# Reading a minibinder's interface with ribosomal protein eS24

The target was eS24, a protein of the small ribosomal subunit, from *Ignisphaera*.

Target sequence (possibly a single domain): MELEKKLGNKGKTISVSEDVSVTILDEKLNKLLKRIELELYIDHIRSGTPSRKDVQKIVASIYGVSEDRVIVKNILSHYGRGSSKAYVHIYEDISLARLVEPRYIFKRLGLEQ

Starting minibinder, 63 residues: QPYYDLLNYIKKKFIEYLKKYKKYGKIIARIKVKEYYREISRSIKNKRYRRRIIRELIKVEKQ

Predicted complex (target, then binder):
């Protein structure tokens, strides 16, 4: 399974830019649905809350996967701290994501075509 | 239909899973079936889909 080889980032902090870093708080492999389930902490003091597309691109870069395989579930921002928590799924097969993820997630990201 | 495509995917994997563990006897196969049901419950958040899928898998298990 391709995604199993991409595990091992739990606890790592990745500098995305001078002002933005991402810490992988939790990383689980779901073998049934062939997806990685992530909980992220995003420090963005000077940049404001990252968009869902920003988080999608960042995660795709970290894991070396195409952006369309990355589903951003939710972004929760802490007002006044310049930080956010994000829940993200990375699919081996995006067709499975379309079966299990709520339709509004695809509409939110502009992926509903 | 999204539900039917998901059900078909899960049933196909379940049949392969049962075939893999059937040769180890009824006790081991039962344990593995319970593990599969638990993974479905953790993975599928849509309550209606989850209940319908498990119901269908129980039918497959009894065959």
């Amino acid at each position: 399974m391709e995604l199993e080889k991409k595990l091992g980032n739990k606890g790592k902090t990745i500098s995305v830019s001078e002002d933005v870093s991402v810490t992988i708080l939790d990383e689980k492999l779901n073998k049934l649905l062939k997806r990685i389930e992530l909980e992220l902490y995003i420090d963005h003091i000077r940049s404001g809350t990252p968009s869902r597309k920003d988080v999608q691109k960042i995660v795709a870069s970290i894991y070396g996967v195409s952006e369309d395989r990355v589903i951003v579930k939710n972004i929760l921002s802490h007002y006044g701290r310049g930080s956010s928590k994000a829940y993200v799924h990375i699919y081996e097969d995006i067709s499975l994501a379309r079966l299990v993820e709520p339709r509004y997630i695809f509409k939110r990201l502009g992926l509903e075509q | 239909q999204p539900y039917y495509d998901l059900l078909n995917y899960i049933k196909k994997k379940f049949i392969e899973y049962l075939k893999k563990y059937k040769k180890y006897g009824k006790i081991i196969a039962r344990i593995k079936v319970k593990e599969y049901y638990r993974e479905i419950s953790r993975s599928i958040k849509n309550k209606r889909y989850r209940r319908r899928i498990i119901r269908e898998l129980i039918k497959v298990e009894k065959q």

The site had two neighboring parts. On one side, a target loop offered Leu32 and Leu33, flanked by polar Asn30 and positively charged Lys34. On the other, a target helix presented hydrophobic Leu96, Leu99 and Val100. The binder's first helix reached both parts, and its second lay against the loop.

All structures and outcomes here were predicted by computer, and none was measured in a laboratory. Each design was built from and compared with the best one so far, called the template.

## 1. E39T

Glu39, in the binder's second helix, rested against target Leu32. Replacing it with threonine left predicted affinity about the same, and the template was kept. Thr39 still touched Leu32, suggesting that this contact did not need a negative charge. Elsewhere, binder Leu6 lost contact with target Leu99.

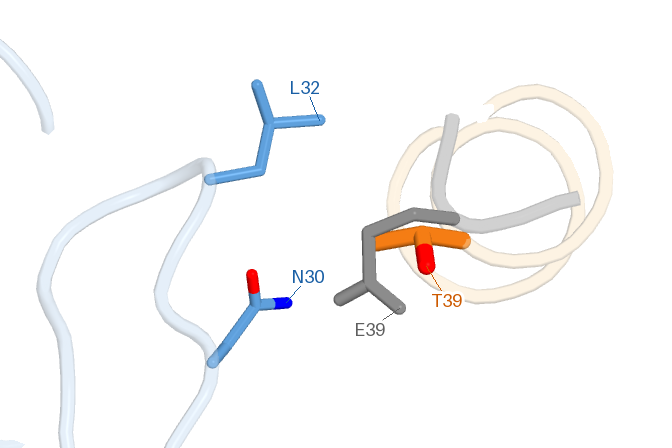
E39T near target Asn30 and Leu32, with the old side chain in gray, the new one in orange and target residues in blue. These views use one predicted model apiece and draw its polar contacts as dashes; the text goes by what most predictions agree on, which may be fewer bonds.

## 2. P2R+L6K

In the binder's first helix, Pro2 grazed target Leu99, while Leu6 sat against target Leu99 and Val100. With both made positive, predicted affinity decreased. The binder could not be placed reliably, so its new contacts were unknown. A charge beside the hydrophobic patch may have been costly, though either change could have been responsible.

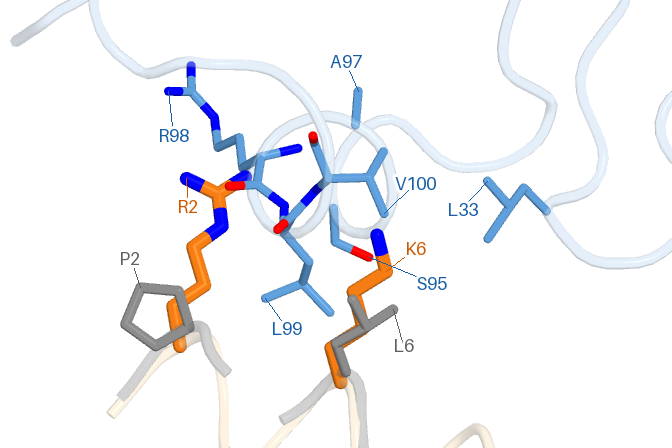
P2R+L6K overlaid on the template's pose, near target Leu33, Ser95, Leu99 and Val100.

## 3. K13R+E39R

Arginine replaced both binder Lys13, which lay near the similarly charged target Lys34, and binder Glu39, which touched target Leu32. Predicted affinity fell, and no dependable binding arrangement emerged. The pair kept one positive charge and added another near a target stretch carrying Lys31, Lys34 and Arg35, so repulsion is a plausible cause.

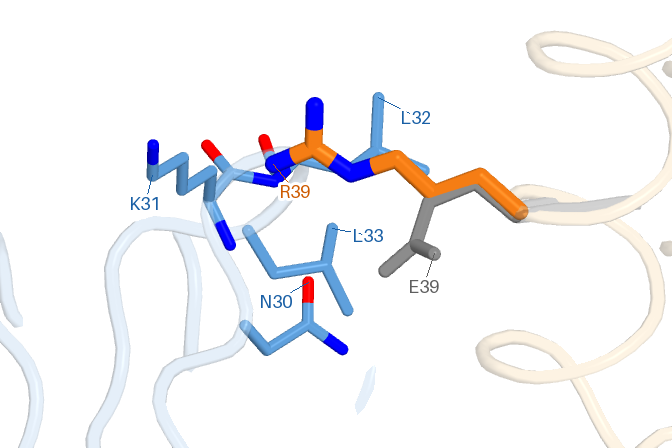
E39R overlaid on the template's pose, beside target Asn30, Lys31, Leu32 and Leu33.

## 4. L6I

Binder Leu6, in contact with target Leu99 and Val100, became its isomer isoleucine. The result was a decrease in predicted affinity and an uncertain placement. Isoleucine is similarly hydrophobic but branches closer to the backbone, which suggests that shape mattered here.

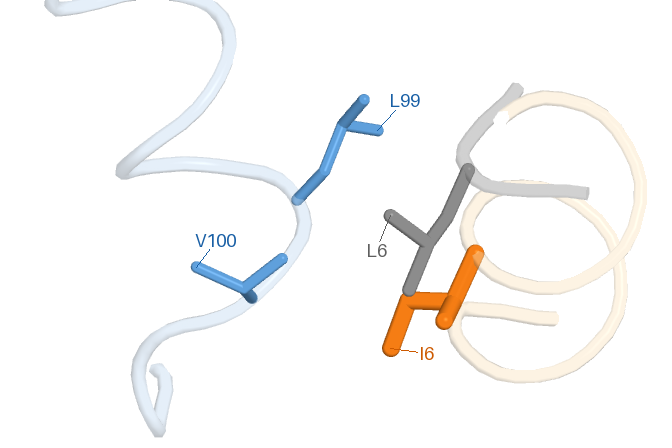
L6I beside target Leu99 and Val100.

## 5. P2Y+E39I

This design put tyrosine in place of binder Pro2, at the edge of target Leu99, and isoleucine in place of binder Glu39, against target Leu32. Predicted affinity decreased. Adding hydrophobic surface near two leucines was not enough to help, and without a trustworthy model of the complex the cause remained unclear.

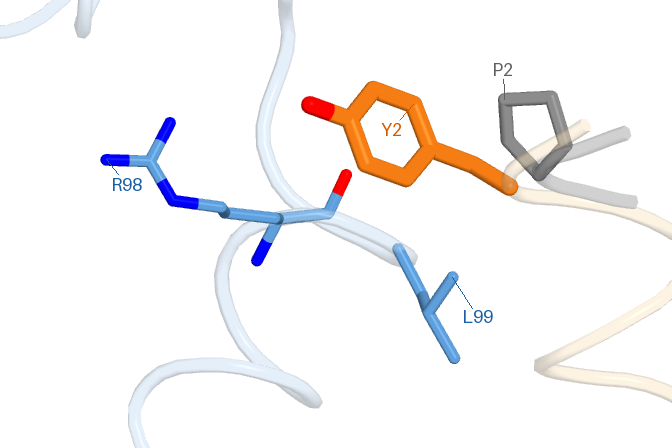
P2Y overlaid on the template's pose, near target Arg98 and Leu99.

## 6. S43G

Binder Ser43, at the end of the second helix, made a hydrogen bond to target Asn30 and touched target Leu33. Changing it to glycine lowered predicted affinity and left the binder's position unresolved. Glycine has no side chain to make such contacts, and its flexibility may also have loosened the helix.

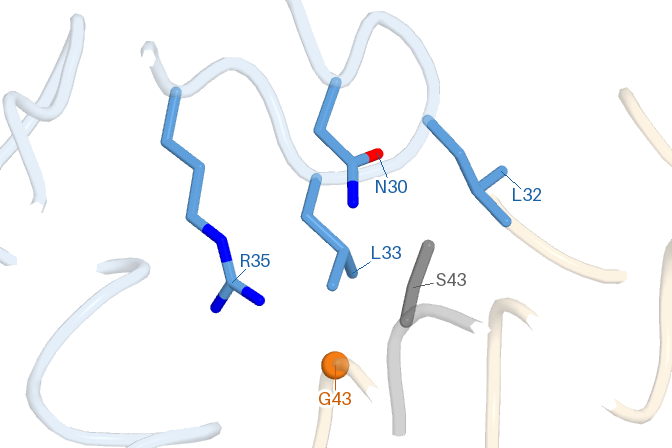
S43G among target Asn30, Leu32, Leu33 and Arg35.

## 7. S43A

The same binder serine, next to target Asn30 and Leu33, was changed to alanine. Predicted affinity decreased again, with no reliable placement. Alanine favors helices, so flexibility alone was an unlikely explanation for both results. The missing hydroxyl was the common factor.

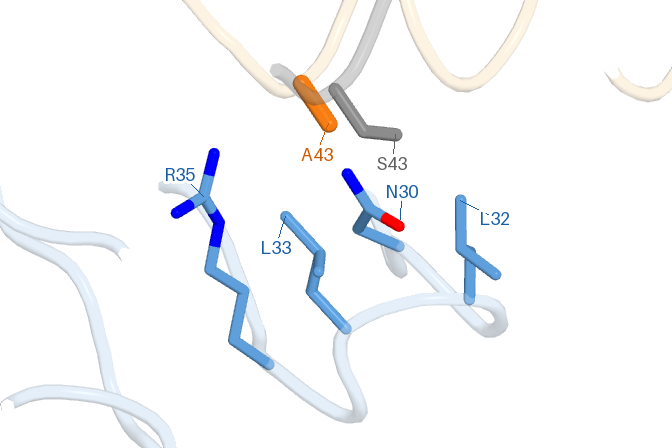
S43A near target Asn30, Leu32, Leu33 and Arg35.

## 8. L6M

Methionine took the place of binder Leu6, which leaned on target Leu99 and Val100. This reduced predicted affinity, and the new contacts could not be assigned. As with isoleucine, a hydrophobic substitute fell short, hinting that leucine's forked tip fitted this patch better than a flexible, unbranched chain.

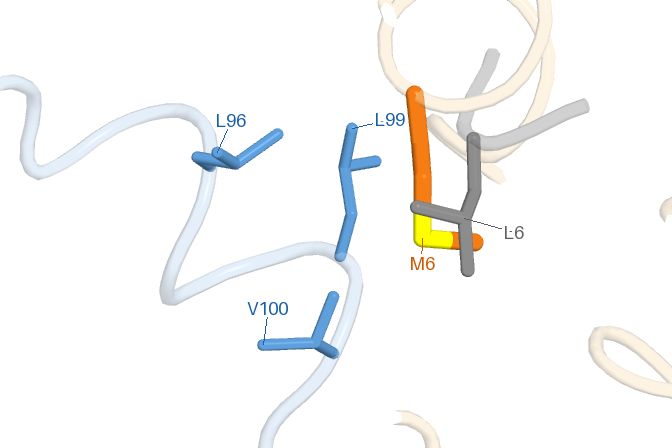
L6M facing target Leu96, Leu99 and Val100.

## 9. S43L+Y49I

Binder Ser43, the partner of target Asn30 and Leu33, became leucine. Tyr49, in the binder's third helix and without a consistent target contact, became isoleucine. Predicted affinity went down, and the complex was poorly defined. Leucine cannot supply serine's side-chain hydrogen bond, although Y49I may have contributed too.

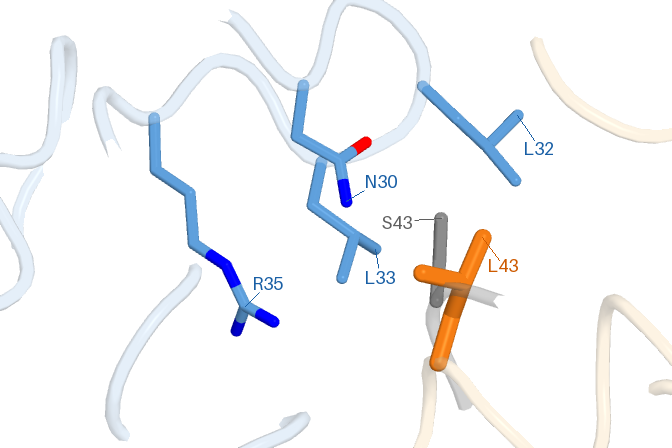
S43L beside target Asn30, Leu32, Leu33 and Arg35.

## 10. K13Y+I40V

Binder Lys13, close to target Lys34, became tyrosine, and binder Ile40, which only brushed target Leu32, became valine. Predicted affinity was essentially unchanged, so neither change was kept. Both new side chains lay against Leu32, and the pairing of like charges was gone. These contacts did not explain why there was no gain.

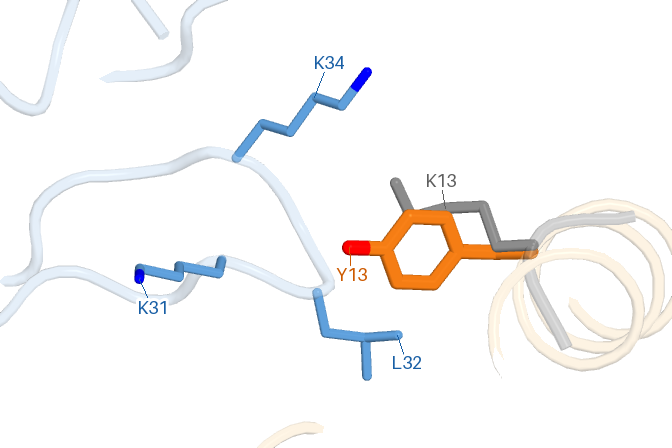
K13Y near target Lys31, Leu32 and Lys34.

## 11. S43I

Isoleucine replaced binder Ser43 at its contact with target Asn30 and Leu33. A decrease in predicted affinity followed, with no clear binding geometry. Smaller and larger replacements had now both fared worse, consistent with this template relying on a compact side chain able to form a hydrogen bond.

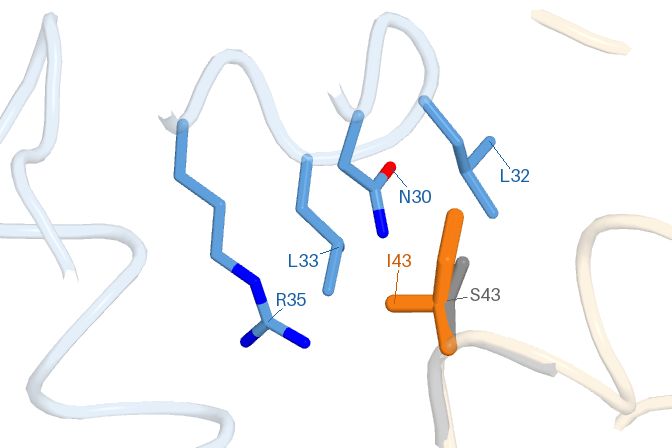
S43I overlaid on the template's pose, near target Asn30, Leu32, Leu33 and Arg35.

## 12. S41A+S43G

Binder Ser41, which had no lasting target contact, became alanine, while Ser43, beside target Asn30 and Leu33, became glycine. Predicted affinity decreased, and placement was again uncertain. Any helix stabilization from alanine apparently failed to offset the loss of Ser43. The starting design remained the template.

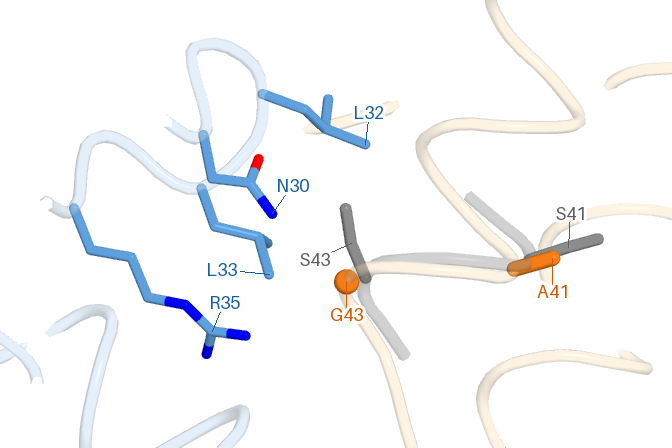
S41A+S43G with target Asn30, Leu32, Leu33 and Arg35.

## 13. Y9N+Y36F

Binder Tyr9 made a hydrogen bond to the backbone of target Leu32 and touched target Leu96, while binder Tyr36 rested on Leu32. With asparagine and phenylalanine in their respective places, predicted affinity increased, and this design became the template.

Asn9 kept the hydrogen bond and Phe36 kept the hydrophobic contact, but the binder shifted. Its Lys13 moved from target Lys34 onto Leu32, its Ser43 gained a backbone hydrogen bond with target Arg35, and its Arg42 came near that same positive residue. Binder Asp5 and Glu39 drew back from target Leu99 and Leu32, respectively. Smaller side chains may have let the binder settle more favorably, but neither change was tested alone.

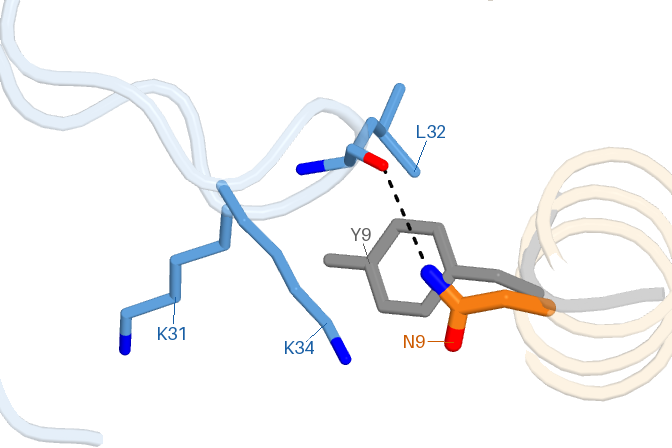
Y9N with the two binders superimposed, near target Lys31, Leu32 and Lys34.

## 14. L6F+E39G

Binder Leu6 now sat against target Leu96 and Leu99, and binder Glu39 only skimmed target Asn30 and Leu32. Changing them to phenylalanine and glycine caused a large decrease in predicted affinity, with no dependable placement. The ring may have been too bulky for the patch, glycine may have weakened the second helix, or both.

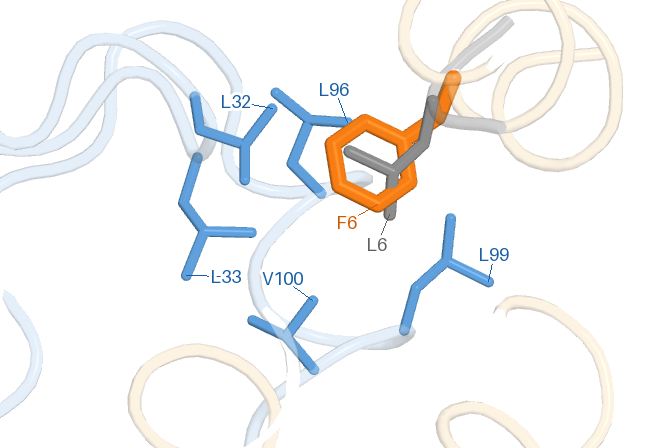
L6F among target Leu32, Leu33, Leu96, Leu99 and Val100.

## 15. R42E+K45M

Binder Arg42 formed a salt bridge with target Glu37 while lying near target Arg35. Lys45, in the binder's following loop, touched target Pro102 and shared a backbone-to-backbone hydrogen bond with target Val100. When they became glutamate and methionine, predicted affinity decreased. The new contacts were uncertain, but charge reversal could have turned attraction to Glu37 into repulsion. Methionine's share could not be separated.

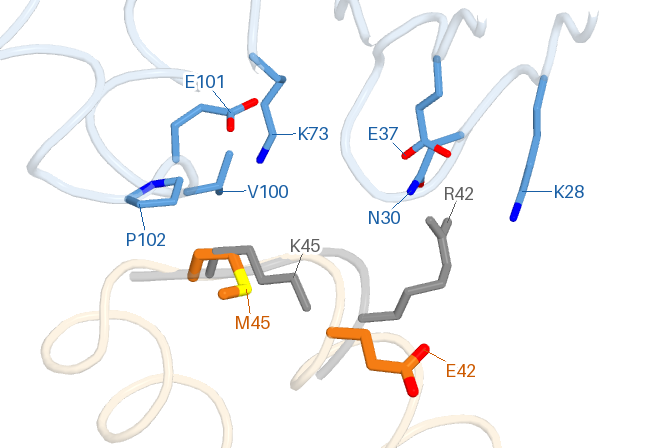
R42E+K45M near target Asn30, Glu37, Val100 and Pro102.

## 16. K45G

Binder Lys45, with its backbone bonded to target Val100 and a contact to target Pro102, was changed to glycine. Predicted affinity increased sharply, making this the template.

Gly45 kept the backbone bond and gave up Pro102. Binder Leu6 gained contact with target Leu33, and binder Tyr49 with Val100. Meanwhile, binder Asn9 lost its bond to target Leu32, and binder Ser43 lost its contacts with target Asn30 and Leu33. Glycine allows backbone angles that other residues resist, so it may have relaxed the loop and improved the hydrophobic fit. The Asn30 bond appeared dispensable in this setting.

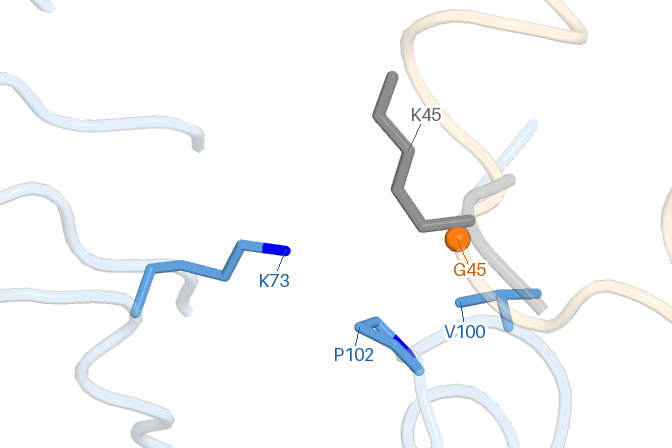
K45G near target Lys73, Val100 and Pro102.

## 17. I10V+N46H

Binder Ile10, against target Leu32, was shortened to valine. Binder Asn46, which touched target Val100 and bonded to it backbone to backbone, became histidine. Predicted affinity dropped steeply.

Val10 had no consistent target contact, whereas His46 kept both Val100 interactions and added target Leu99. The contacts of binder Asn9 and Ser43 lost in design 16 returned, and those gained by Leu6 and Tyr49 disappeared. A weaker hold on Leu32 or a reshaped loop could explain the loss, which the restored hydrogen bonds did not prevent.

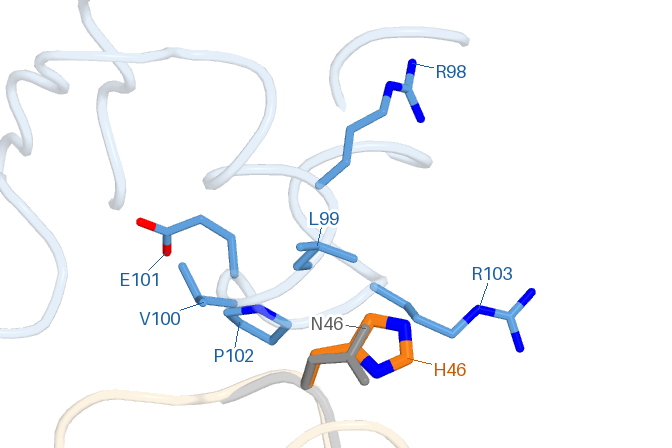
N46H beside target Leu99, Val100, Glu101 and Pro102.

## 18. K13Y+I27K

Binder Lys13, now resting on target Leu32, became tyrosine, and binder Ile27, with no regular target contact, became lysine. The pair increased predicted affinity, and both were carried forward.

Tyr13 lay across target Lys31 and Leu32, while Lys27 stayed out of the interface. Binder Asn9 gained hydrogen bonds to the backbones of Lys31 and Leu32 and touched target Lys34. Binder Arg42 was no longer close to target Arg35, and binder Tyr49 left target Val100. The ring may have steadied the binder against the target loop. However, K13Y brought no gain in design 10, with another template and partner change, so context or I27K may have mattered.

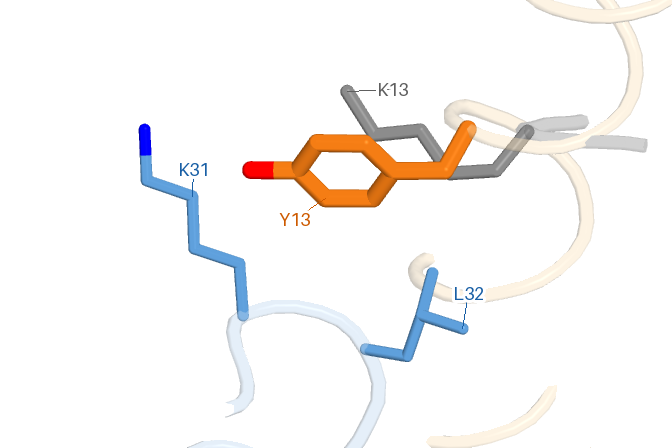
K13Y beside target Lys31 and Leu32.

## 19. I10L

Binder Ile10, in contact with target Leu32, became leucine. Predicted affinity decreased, and the change was dropped. Leu10 still touched Leu32, but binder Asn9 lost its bonds to the target backbone, binder Leu6 lost target Leu33, and binder Arg42 again approached target Arg35. Different branching probably nudged the first helix out of alignment.

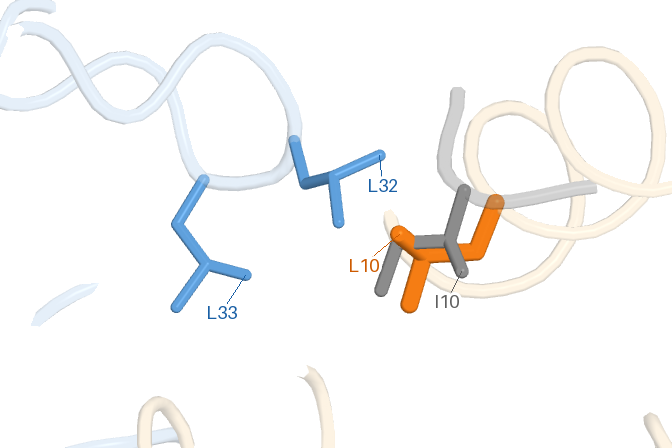
I10L next to target Leu32 and Leu33.

## The best design and what the target wants

Design 18 ranked best, with far higher predicted affinity than the start. It carried Y9N+K13Y+I27K+Y36F+K45G.

Final sequence: QPYYDLLNNIKKYFIEYLKKYKKYGKKIARIKVKEFYREISRSIGNKRYRRRIIRELIKVEKQ

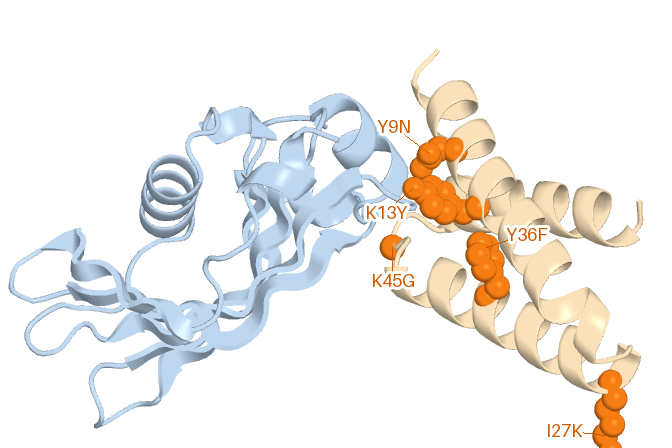
The final complex, with the target in pale blue, the binder in pale orange and side chains that differ from the start as orange spheres.

The predictions favor a binder that surrounds target Leu32 with hydrophobic and aromatic side chains, here Ile10, Tyr13 and Phe36. A compact polar residue beside them, Asn9, bonded to the backbone of the target loop. At binder position 6 they favor leucine, which bridged target Leu33, Leu96 and Leu99. Binder Pro2 met target Ser95, while binder Tyr3 and Tyr49 helped cover Leu99.

At the end of the binder's second helix, the predictions favor serine at 43, which in the final model touched target Leu33 and made a backbone hydrogen bond with target Arg35. In the binder's loop, hydrophobic Ile44 linked Leu33 and Val100, and Gly45 and Asn46 paired with Val100's backbone. Glycine at 45 had the clearest support, since it gave a large predicted gain on its own.

The predictions argue against replacing binder Leu6, Ile10 or Ser43, even with close relatives. More tentatively, because these changes came in pairs, they disfavor positive charge at positions 6 and 39, negative charge at 42, and glycine at 39 within the helix.